# Designing a minibinder for a sliding clamp protein

The target is the DNA polymerase III beta sliding clamp C-terminal domain-containing protein from Parcubacteria bacterium DG_74_2.

Target sequence: MKENTRIIPKKYETQLILNRNEFLNKIKTASLFSGKTNEIKLKAVPSKKELEIFSQSPELGENKSSLPCKITGKEIKVSFNWKFLIEGLANIKSSEVNFEMNKEEGPSVLKPVGDATYLYVVMPIKAD

Starting binder: MLEVEVAYAGRLYAFRAVQEGDVIIFTDESDDNNGRVYRIYLDEGEVTEAEPADMDKDFLFEVAEIAKEVLDEQ

The two are predicted to dock like this:
């Protein structure tokens, strides 16, 4: 059997448990600074037990915020289109979300904590 | 039953996923694909094949593996 067709990348480098409303609200605020790229940068920082959220545009400057989270895994920095993140979070009604992040090109996953009926898969974007 | 949404290649896909025996059935509930059904076959619990073969196979397998984990939690 050829291993290339069955090699699954690690499911995630880093797993976060986040307050859903706080995460959604901070993404919405960051979106106001993202400009035409719709890019926000998320950095999971295990040593601080925080997710940092960063956005910028030449006209508006930058927005940086953070929220506390439970983190399993390594420090990781990944960019996303905020529209797709908001779309997934809008469909999650639980108080907490499970956010599974991968380095570059791998899918990231949002899941409601305590609810096995919904799953959201989102690809990161490359930062420029 | 599991609702699976996927943001891939600039599009949103909406699937309803169920497992019937050794098959995971993804029903595409997106406006764009009008109820298309994908069957993802398992062999001893592992994803092995999918039909129809008109979607990116490697990506569909990744989504199916993620979905199977959640279906198993039900």
């Amino acid at each position: 059997m050829k291993e290339n067709t069955r090699i699954i990348p690690k499911k995630y480098e880093t797993q976060l448990i986040l307050n859903r409303n706080e995460f959604l609200n901070k993404i919405k605020t960051a979106s106001l600074f993202s400009g035409k790229t719709n890019e926000i940068k998320l950095k999971a920082v295990p040593s601080k037990k925080e997710l940092e959220i960063f956005s910028q545009s030449p006209e508006l400057g930058e927005n940086k915020s953070s929220l506390p989270c439970k983190i399993t895994g390594k420090e990781i920095k990944v960019s996303f289109n905020w529209k797709f993140l908001i779309e997934g979070l809008a469909n999650i009604k639980s108080s907490e979300v499970n956010f599974e992040m991968n380095k570059e090109e791998g899918p990231s996953v949002l899941k409601p904590v305590g609810d096995a009926t919904y799953l959201y898969v989102v690809m990161p974007i490359k930062a420029d | 039953m599991l609702e699976v949404e996927v943001a891939y290649a600039g599009r949103l896909y909406a699937f309803r996923a169920v497992q019937e025996g050794d098959v995971i059935i993804f029903t595409d509930e997106s406006d764009d694909n009008n109820g298309r059904v994908y069957r993802i076959y398992l062999d001893e619990g592992e994803v092995t094949e999918a039909e129809p073969a008109d979607m990116d196979k490697d990506f569909l397998f990744e989504v199916a593996e993620i979905a199977k984990e959640v279906l198993d939690e039900q």

All structures and outcomes here are computed predictions, with nothing measured in a laboratory.

## The first strand and the supporting sheet

Problem: The binder's first strand pairs with a target strand. Binder Leu2 rests against target Thr117, Tyr118 and Leu119, and binder Val6 against target Val121. What happens with valine in place of Leu2 and leucine in place of Val6?

Solution: Predicted binding is greatly reduced. Both positions keep their partners, but binder Ala7 loses target Val122 and binder Val70 loses target Ala116. The altered side-chain sizes may shift how the binder sits.

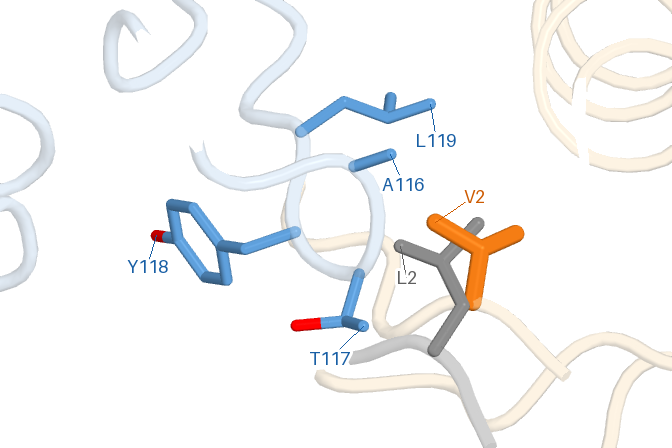
Valine in place of binder Leu2 (old side chain gray, new orange) beside target Thr117, Tyr118 and Leu119 (blue). Each close-up shows one of several predicted models, with close polar atoms joined by dashes; the text goes by what most predictions agree on, which may be fewer bonds.

Problem: Does isoleucine in place of Leu2 preserve that fit, when paired with threonine in place of Val47, a fifth-strand residue without lasting target contact?

Solution: The variant shows reduced predicted binding. Ile2 reaches only target Thr117, while binder Ile66 gains target Val121 and Val70 again loses Ala116. Isoleucine branches nearer the backbone than leucine and may fit less well, though Thr47 could also contribute.

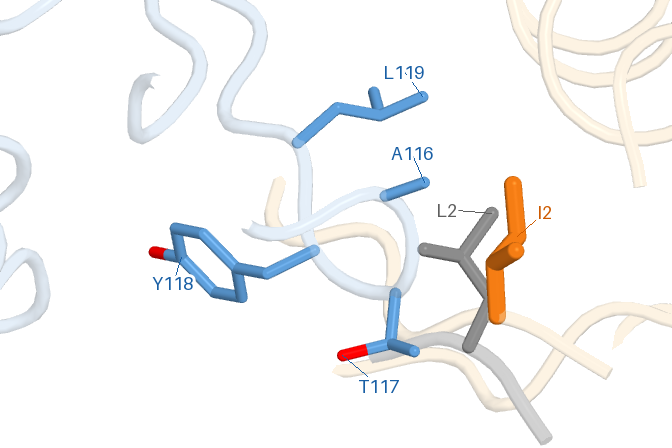
Isoleucine in place of binder Leu2, with target Thr117, Tyr118 and Leu119.

Problem: Binder Ile25 and Thr48, in the third and fifth strands, do not engage the target. What comes of valine in place of each?

Solution: Predicted binding is essentially unchanged. Neither valine engages the target either, and the starting design remains the best design so far.

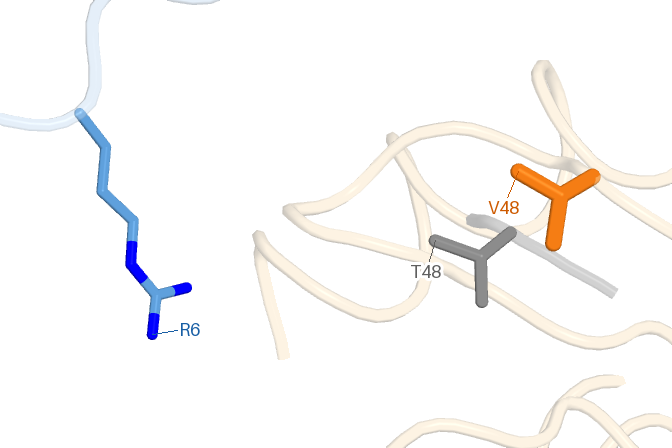
Valine in place of binder Thr48, with target Arg6.

Problem: Binder Val4 touches target Leu119. Binder Glu5 hydrogen-bonds to target Asn91 and Tyr118, lies against Tyr118 and Tyr120, and pairs its backbone with Leu119 and Val121. How do methionine in place of Val4 and isoleucine in place of Glu5 fare?

Solution: They greatly reduce predicted binding. Met4 still touches Leu119, and Ile5 keeps the backbone pairing and tyrosine contacts. However, a hydrocarbon side chain cannot hydrogen-bond to Asn91 or Tyr118, a likely part of the cost.

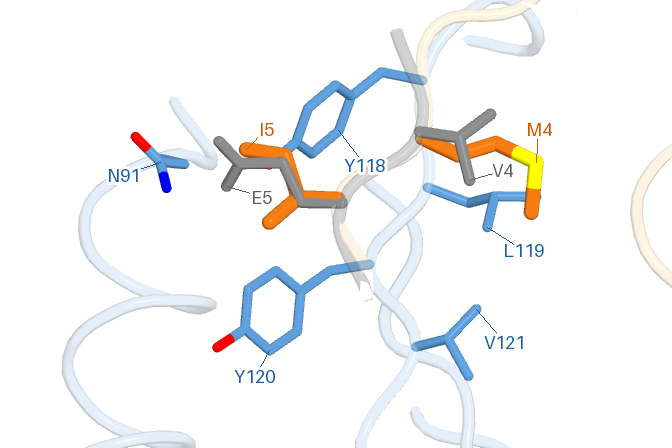
Methionine in place of binder Val4 and isoleucine in place of Glu5, with target Asn91 and Tyr118 through Val121.

Problem: Neither Val47 nor Ala50, in the binder's fifth strand, holds the target. What follows from alanine in place of Val47 and leucine in place of Ala50?

Solution: Predicted binding is improved, and both substitutions are carried forward. Neither new residue forms a lasting target contact, so any benefit is presumably indirect, perhaps through the binder's own fold.

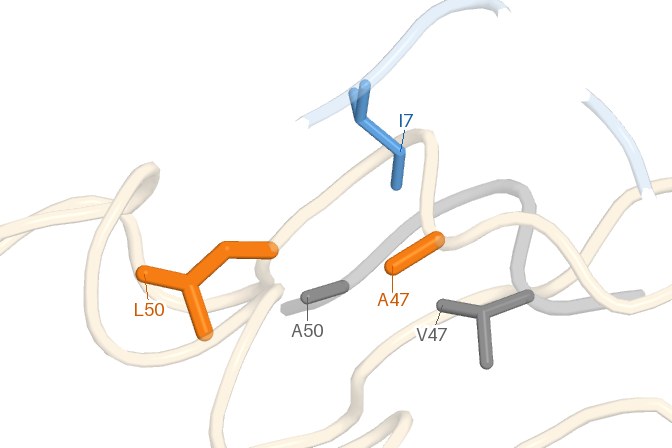
Alanine in place of binder Val47 and leucine in place of Ala50, with target Ile7.

## The helix and the strand beside it

Problem: Binder Ala7 nestles against target Phe84 and Val122, with a backbone bond to Val121. In the binder's helix, Glu62 touches target Pro107. Is there room for threonine in place of Ala7, along with alanine in place of Glu62?

Solution: Here predicted binding is reduced. Thr7 trades Val122 for Tyr120, Ala62 only grazes Pro107, and binder Leu12 loses target Glu87 and Tyr120. Threonine may crowd its neighbours, although the shortened side chain at 62 could matter too.

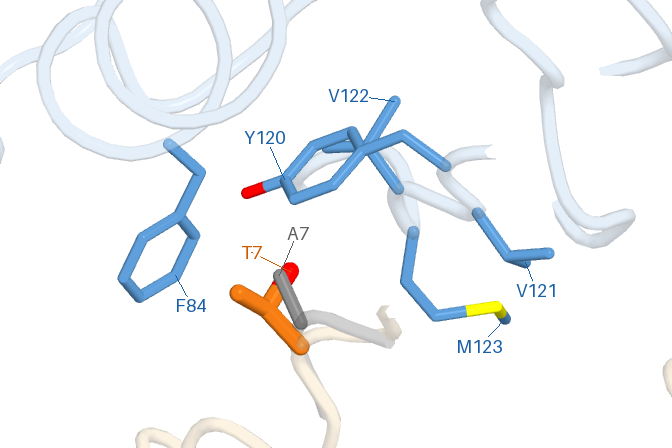
Threonine in place of binder Ala7, with target Phe84, Tyr120 and Val122.

Problem: Binder Asp43, in the fourth strand, has no regular target partner, and Glu69 in the helix just brushes target Lys10. What do asparagine in place of Asp43 and arginine in place of Glu69 achieve?

Solution: They leave predicted binding about the same and are not kept. Arg69 forms a salt bridge with target Glu100 but also approaches the positive Lys111, so attraction and repulsion may cancel.

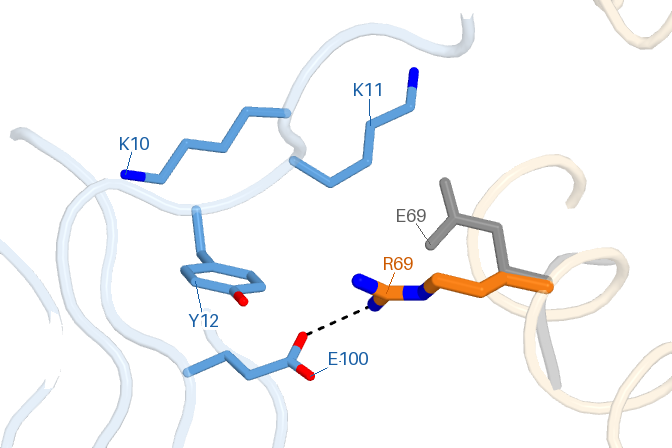
Arginine in place of binder Glu69, with target Lys10 and Glu100.

Problem: Binder Ile66 lies against target Pro107, Val109 and Leu119, and Leu2 still covers Thr117 through Leu119. What about methionine in place of Ile66 and alanine in place of Leu2?

Solution: A large reduction in predicted binding follows. Ala2 scarcely reaches Thr117, and Met66 exchanges Leu119 for target Lys11. Both positions thus release Leu119, probably weakening the hydrophobic contact.

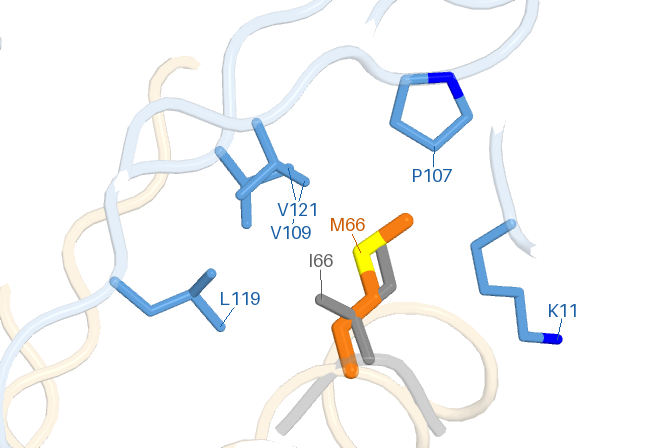
Methionine in place of binder Ile66, with target Lys11, Pro107, Val109 and Leu119.

Problem: Binder Glu5 bonds to target Asn91 and Tyr118 but sits near the like-charged Glu87. The binder's terminal Gln74 touches target Ala116 and hydrogen-bonds to its backbone. How does the target receive phenylalanine in place of Glu5 and leucine in place of Gln74?

Solution: Predicted binding is sharply reduced. Phe5 lies against Tyr118 and Tyr120, and Leu74 against Ala116, but their side-chain hydrogen bonds are gone, and binder Val70 loses Ala116. Nonpolar contact seems a poor replacement for those bonds.

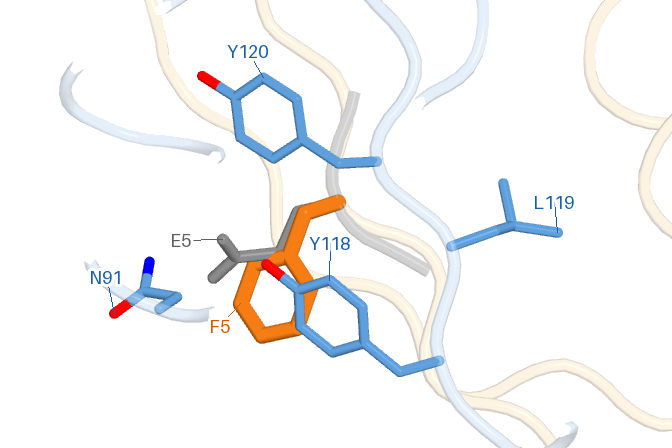
Phenylalanine in place of binder Glu5, with target Asn91, Tyr118 and Tyr120.

Problem: Consider tryptophan in place of Ile66, which meets target Pro107, Val109 and Leu119, and tyrosine in place of Glu44, a loop residue without a target partner. What does the extra bulk do?

Solution: The result is reduced predicted binding. Trp66 keeps Val109 but leaves Pro107 and Leu119 for target Lys11, Tyr12 and Glu100. The large ring may not fit isoleucine's space, while Tyr44 adds no lasting contact.

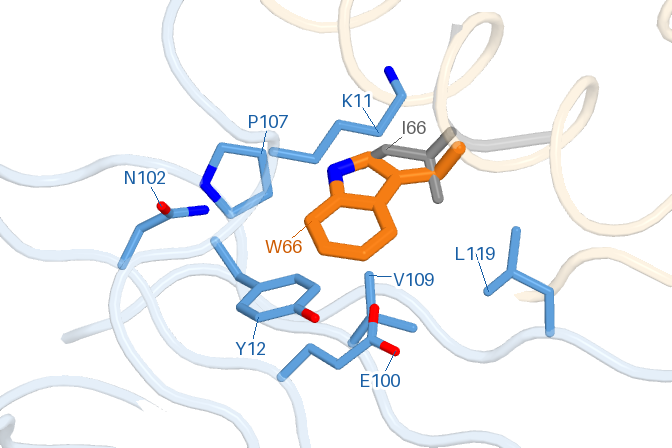
Tryptophan in place of binder Ile66, with target Lys11, Tyr12, Glu100 and Val109.

Problem: What happens with aspartate in place of Leu2, against target Thr117 through Leu119, and lysine in place of the noncontacting Asp43?

Solution: Predicted binding is greatly reduced, and the binder can no longer be placed reliably on the target. Putting a charge into leucine's nonpolar contact is a plausible cause, but Lys43 cannot be excluded.

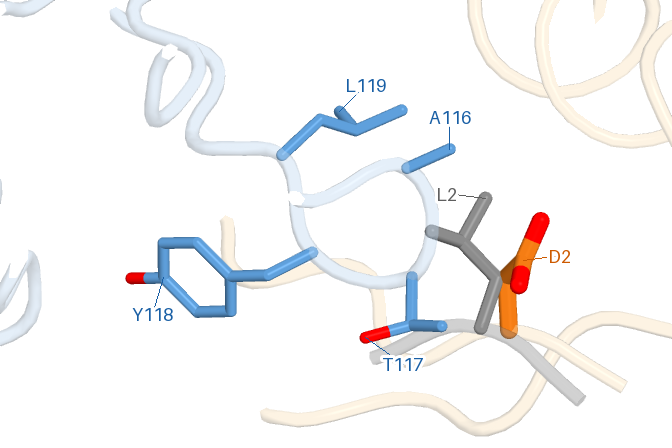
Aspartate in place of binder Leu2, with target Thr117, Tyr118 and Leu119.

## The periphery and the helix face

Problem: Binder Glu46, in the fifth strand, skims target Arg6, and Met55 sits in a loop without engaging the target. What is the effect of arginine in place of Glu46 and glutamate in place of Met55?

Solution: Predicted binding is improved, making this variant the best design so far. Arg46 lies near the like-charged Arg6 and Glu55 finds no target partner, so their own contacts do not explain the gain. Binder Glu65 and Ile66 now touch target Lys11, which may help.

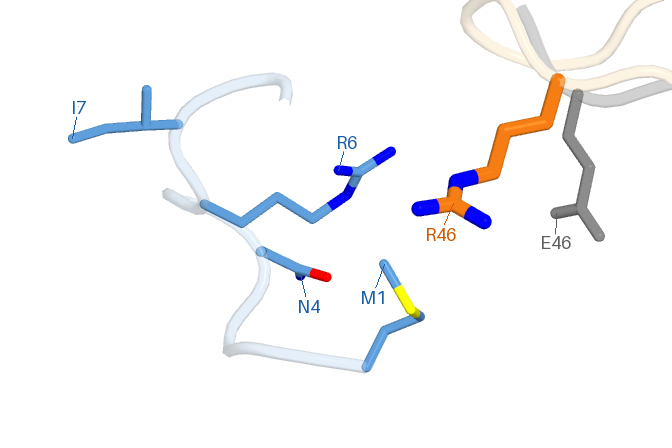
Arginine in place of binder Glu46, with target Arg6 and Ile7.

Problem: Binder Glu3 pairs its backbone with target Thr117 and Leu119, and Ile66 now touches target Lys11, Val109 and Leu119. What do isoleucine in place of Glu3 and leucine in place of Ile66 bring?

Solution: Predicted binding is effectively unchanged, so neither is adopted here. Ile3 keeps the pairing, which needs only backbone atoms, and touches target Tyr118. Leu66 trades Leu119 for Val121, one hydrophobic partner for another.

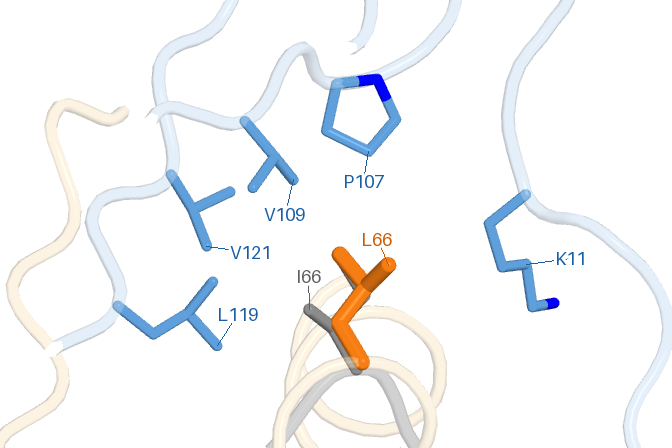
Leucine in place of binder Ile66, with target Lys11, Val109, Leu119 and Val121.

Problem: What if leucine in place of Ile66, at that same patch, comes instead with glutamate in place of the noncontacting Asp43?

Solution: This pairing improves predicted binding, and both substitutions are kept. Leu66 again touches target Lys11, Val109 and Val121, while Glu43 has no lasting contact. Since the previous variant also had Leu66, leucine alone cannot be credited, and the contacts leave the difference unexplained.

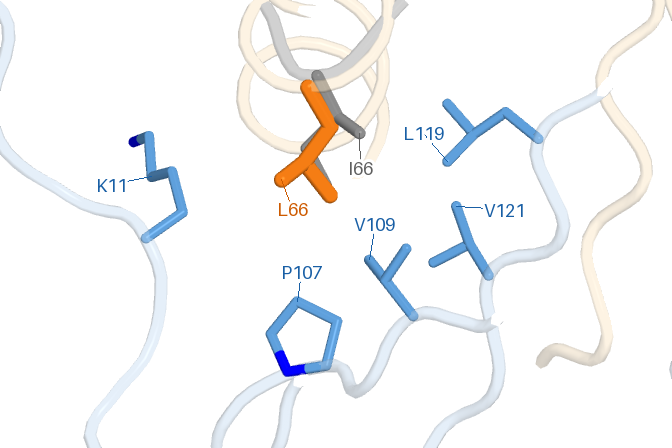
Leucine in place of binder Ile66, beside target Val109, Leu119 and Val121.

## The paired strand and the binder's C-terminal end

Problem: Binder Val4 touches target Leu119, and Glu5 bonds to target Asn91 and Tyr118. How does the strand respond to tyrosine in place of Val4 and methionine in place of Glu5?

Solution: Predicted binding is much reduced, and the binder docks differently. Tyr4 touches Thr117 and Leu119, while Met5's backbone pairs with Thr117 and Leu119 instead of Leu119 and Val121. Added bulk and lost side-chain hydrogen bonds may together let the strand slip out of register.

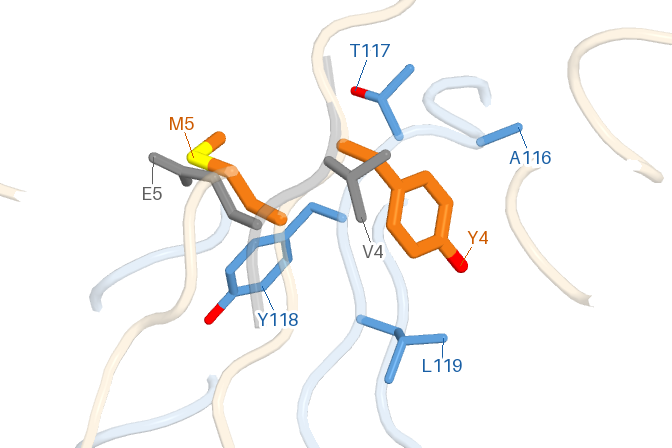
Tyrosine in place of binder Val4 and methionine in place of Glu5, with target Thr117 through Leu119 and the earlier binder overlaid on the variant's pose.

Problem: Binder Glu5 bonds to target Asn91 and Tyr118 near Glu87, and Val70 in the helix touches target Ala116 and Leu119. What about glutamine in place of Glu5 and tyrosine in place of Val70?

Solution: Again, predicted binding is greatly reduced, although Gln5 keeps glutamate's hydrogen bonds. Tyr70 leaves Ala116, meets target Lys11, Val109 and Lys111, and bonds to Glu100. Along the helix, Phe59 loses target Met123, Val63 loses Val121, and Glu65 loses its salt bridge to Lys11. The ring may displace the helix, though losing Glu5's charge could also matter.

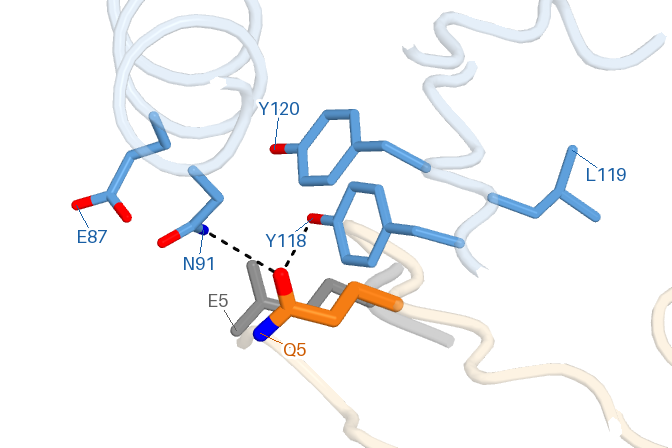
Glutamine in place of binder Glu5, with target Glu87, Asn91 and Tyr118.

Problem: Could lysine in place of Glu5 suit the nearby, negative target Glu87, alongside isoleucine in place of Glu3, which now touches target Tyr118?

Solution: Predicted binding is reduced. Ile3 preserves its predecessor's contacts. Lys5 keeps a hydrogen bond to target Asn91 but loses the one to Tyr118 and forms no salt bridge with Glu87, making it the likelier cause.

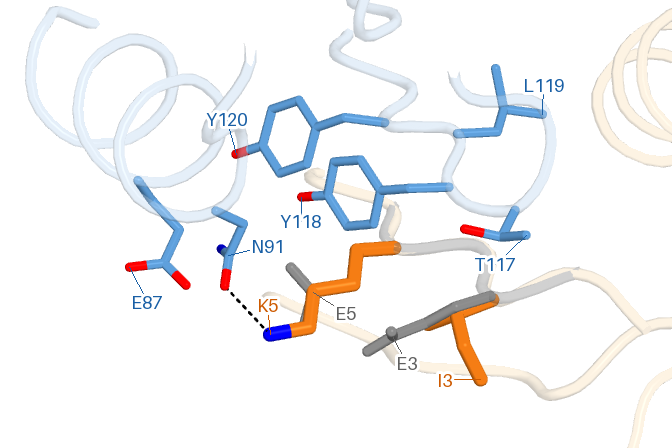
Isoleucine in place of binder Glu3 and lysine in place of Glu5, with target Glu87, Asn91 and Tyr118.

Problem: Binder Val6 touches target Val121, and Gln74 bonds to the backbone of target Ala116. What follows from methionine in place of Val6 and isoleucine in place of Gln74?

Solution: The reduction in predicted binding is large. Met6 retains Val121, now also touched by binder Phe59, but Ile74 hardly reaches Ala116. Either the lost hydrogen bond or crowding at position 6 could be responsible.

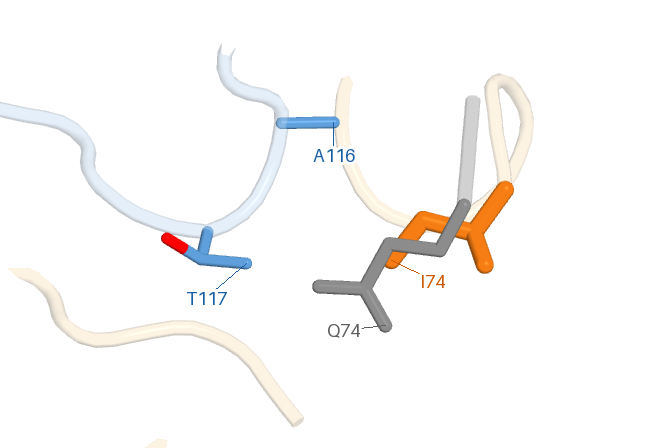
Isoleucine in place of binder Gln74, with target Ala116 and Thr117.

Problem: Binder Leu2 and Glu3 both lie along target Thr117 through Leu119. How do phenylalanine in place of Leu2 and aspartate in place of Glu3 fare?

Solution: They greatly reduce predicted binding, and no dependable pose emerges. The ring may be too bulky, and aspartate generally favors strands less than glutamate does, but these effects cannot be separated.

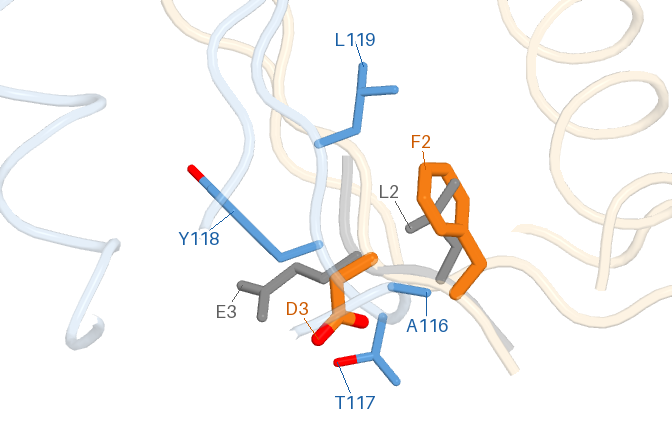
Phenylalanine in place of binder Leu2 and aspartate in place of Glu3, with target Thr117, Tyr118 and Leu119.

## What this target wants

The best design overall carries Glu43, Arg46, Ala47, Leu50, Glu55 and Leu66. Its predicted binding is greatly improved over the start, and its interface is modelled with confidence.

Final binder: MLEVEVAYAGRLYAFRAVQEGDVIIFTDESDDNNGRVYRIYLEEGRATELEPADEDKDFLFEVAELAKEVLDEQ

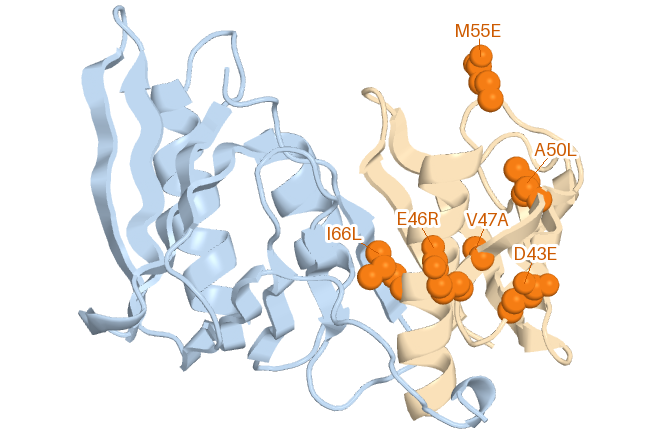
The final complex, with the target pale blue, the binder pale orange and side chains that differ from the start as orange spheres.

The predictions favor a binder strand paired with target Thr117 through Met123. Along it, they favor leucine at 2, compact valines at 4 and 6, and a small alanine at 7, which joins binder Leu12 against target Phe84. At 5 they favor glutamate, hydrogen-bonded to target Asn91 and Tyr118 despite the nearby Glu87.

On the helix, the favored arrangement puts Phe59 against target Met123 and Glu62 against Pro107, with Glu65 salt-bridged to Lys11. Medium-sized aliphatic residues at 63, 66 and 70 cover target Val109, Leu119 and Val121, and Gln74 bonds to the backbone of Ala116.

Since substitutions came in pairs, individual preferences remain inferences. The predictions argue against replacing Leu2 or Glu5, enlarging positions 4, 6 or 7, putting aromatic rings at 66 or 70, and making position 74 nonpolar. They favor preserving the paired strand while adjusting the periphery and, conservatively, the helix face.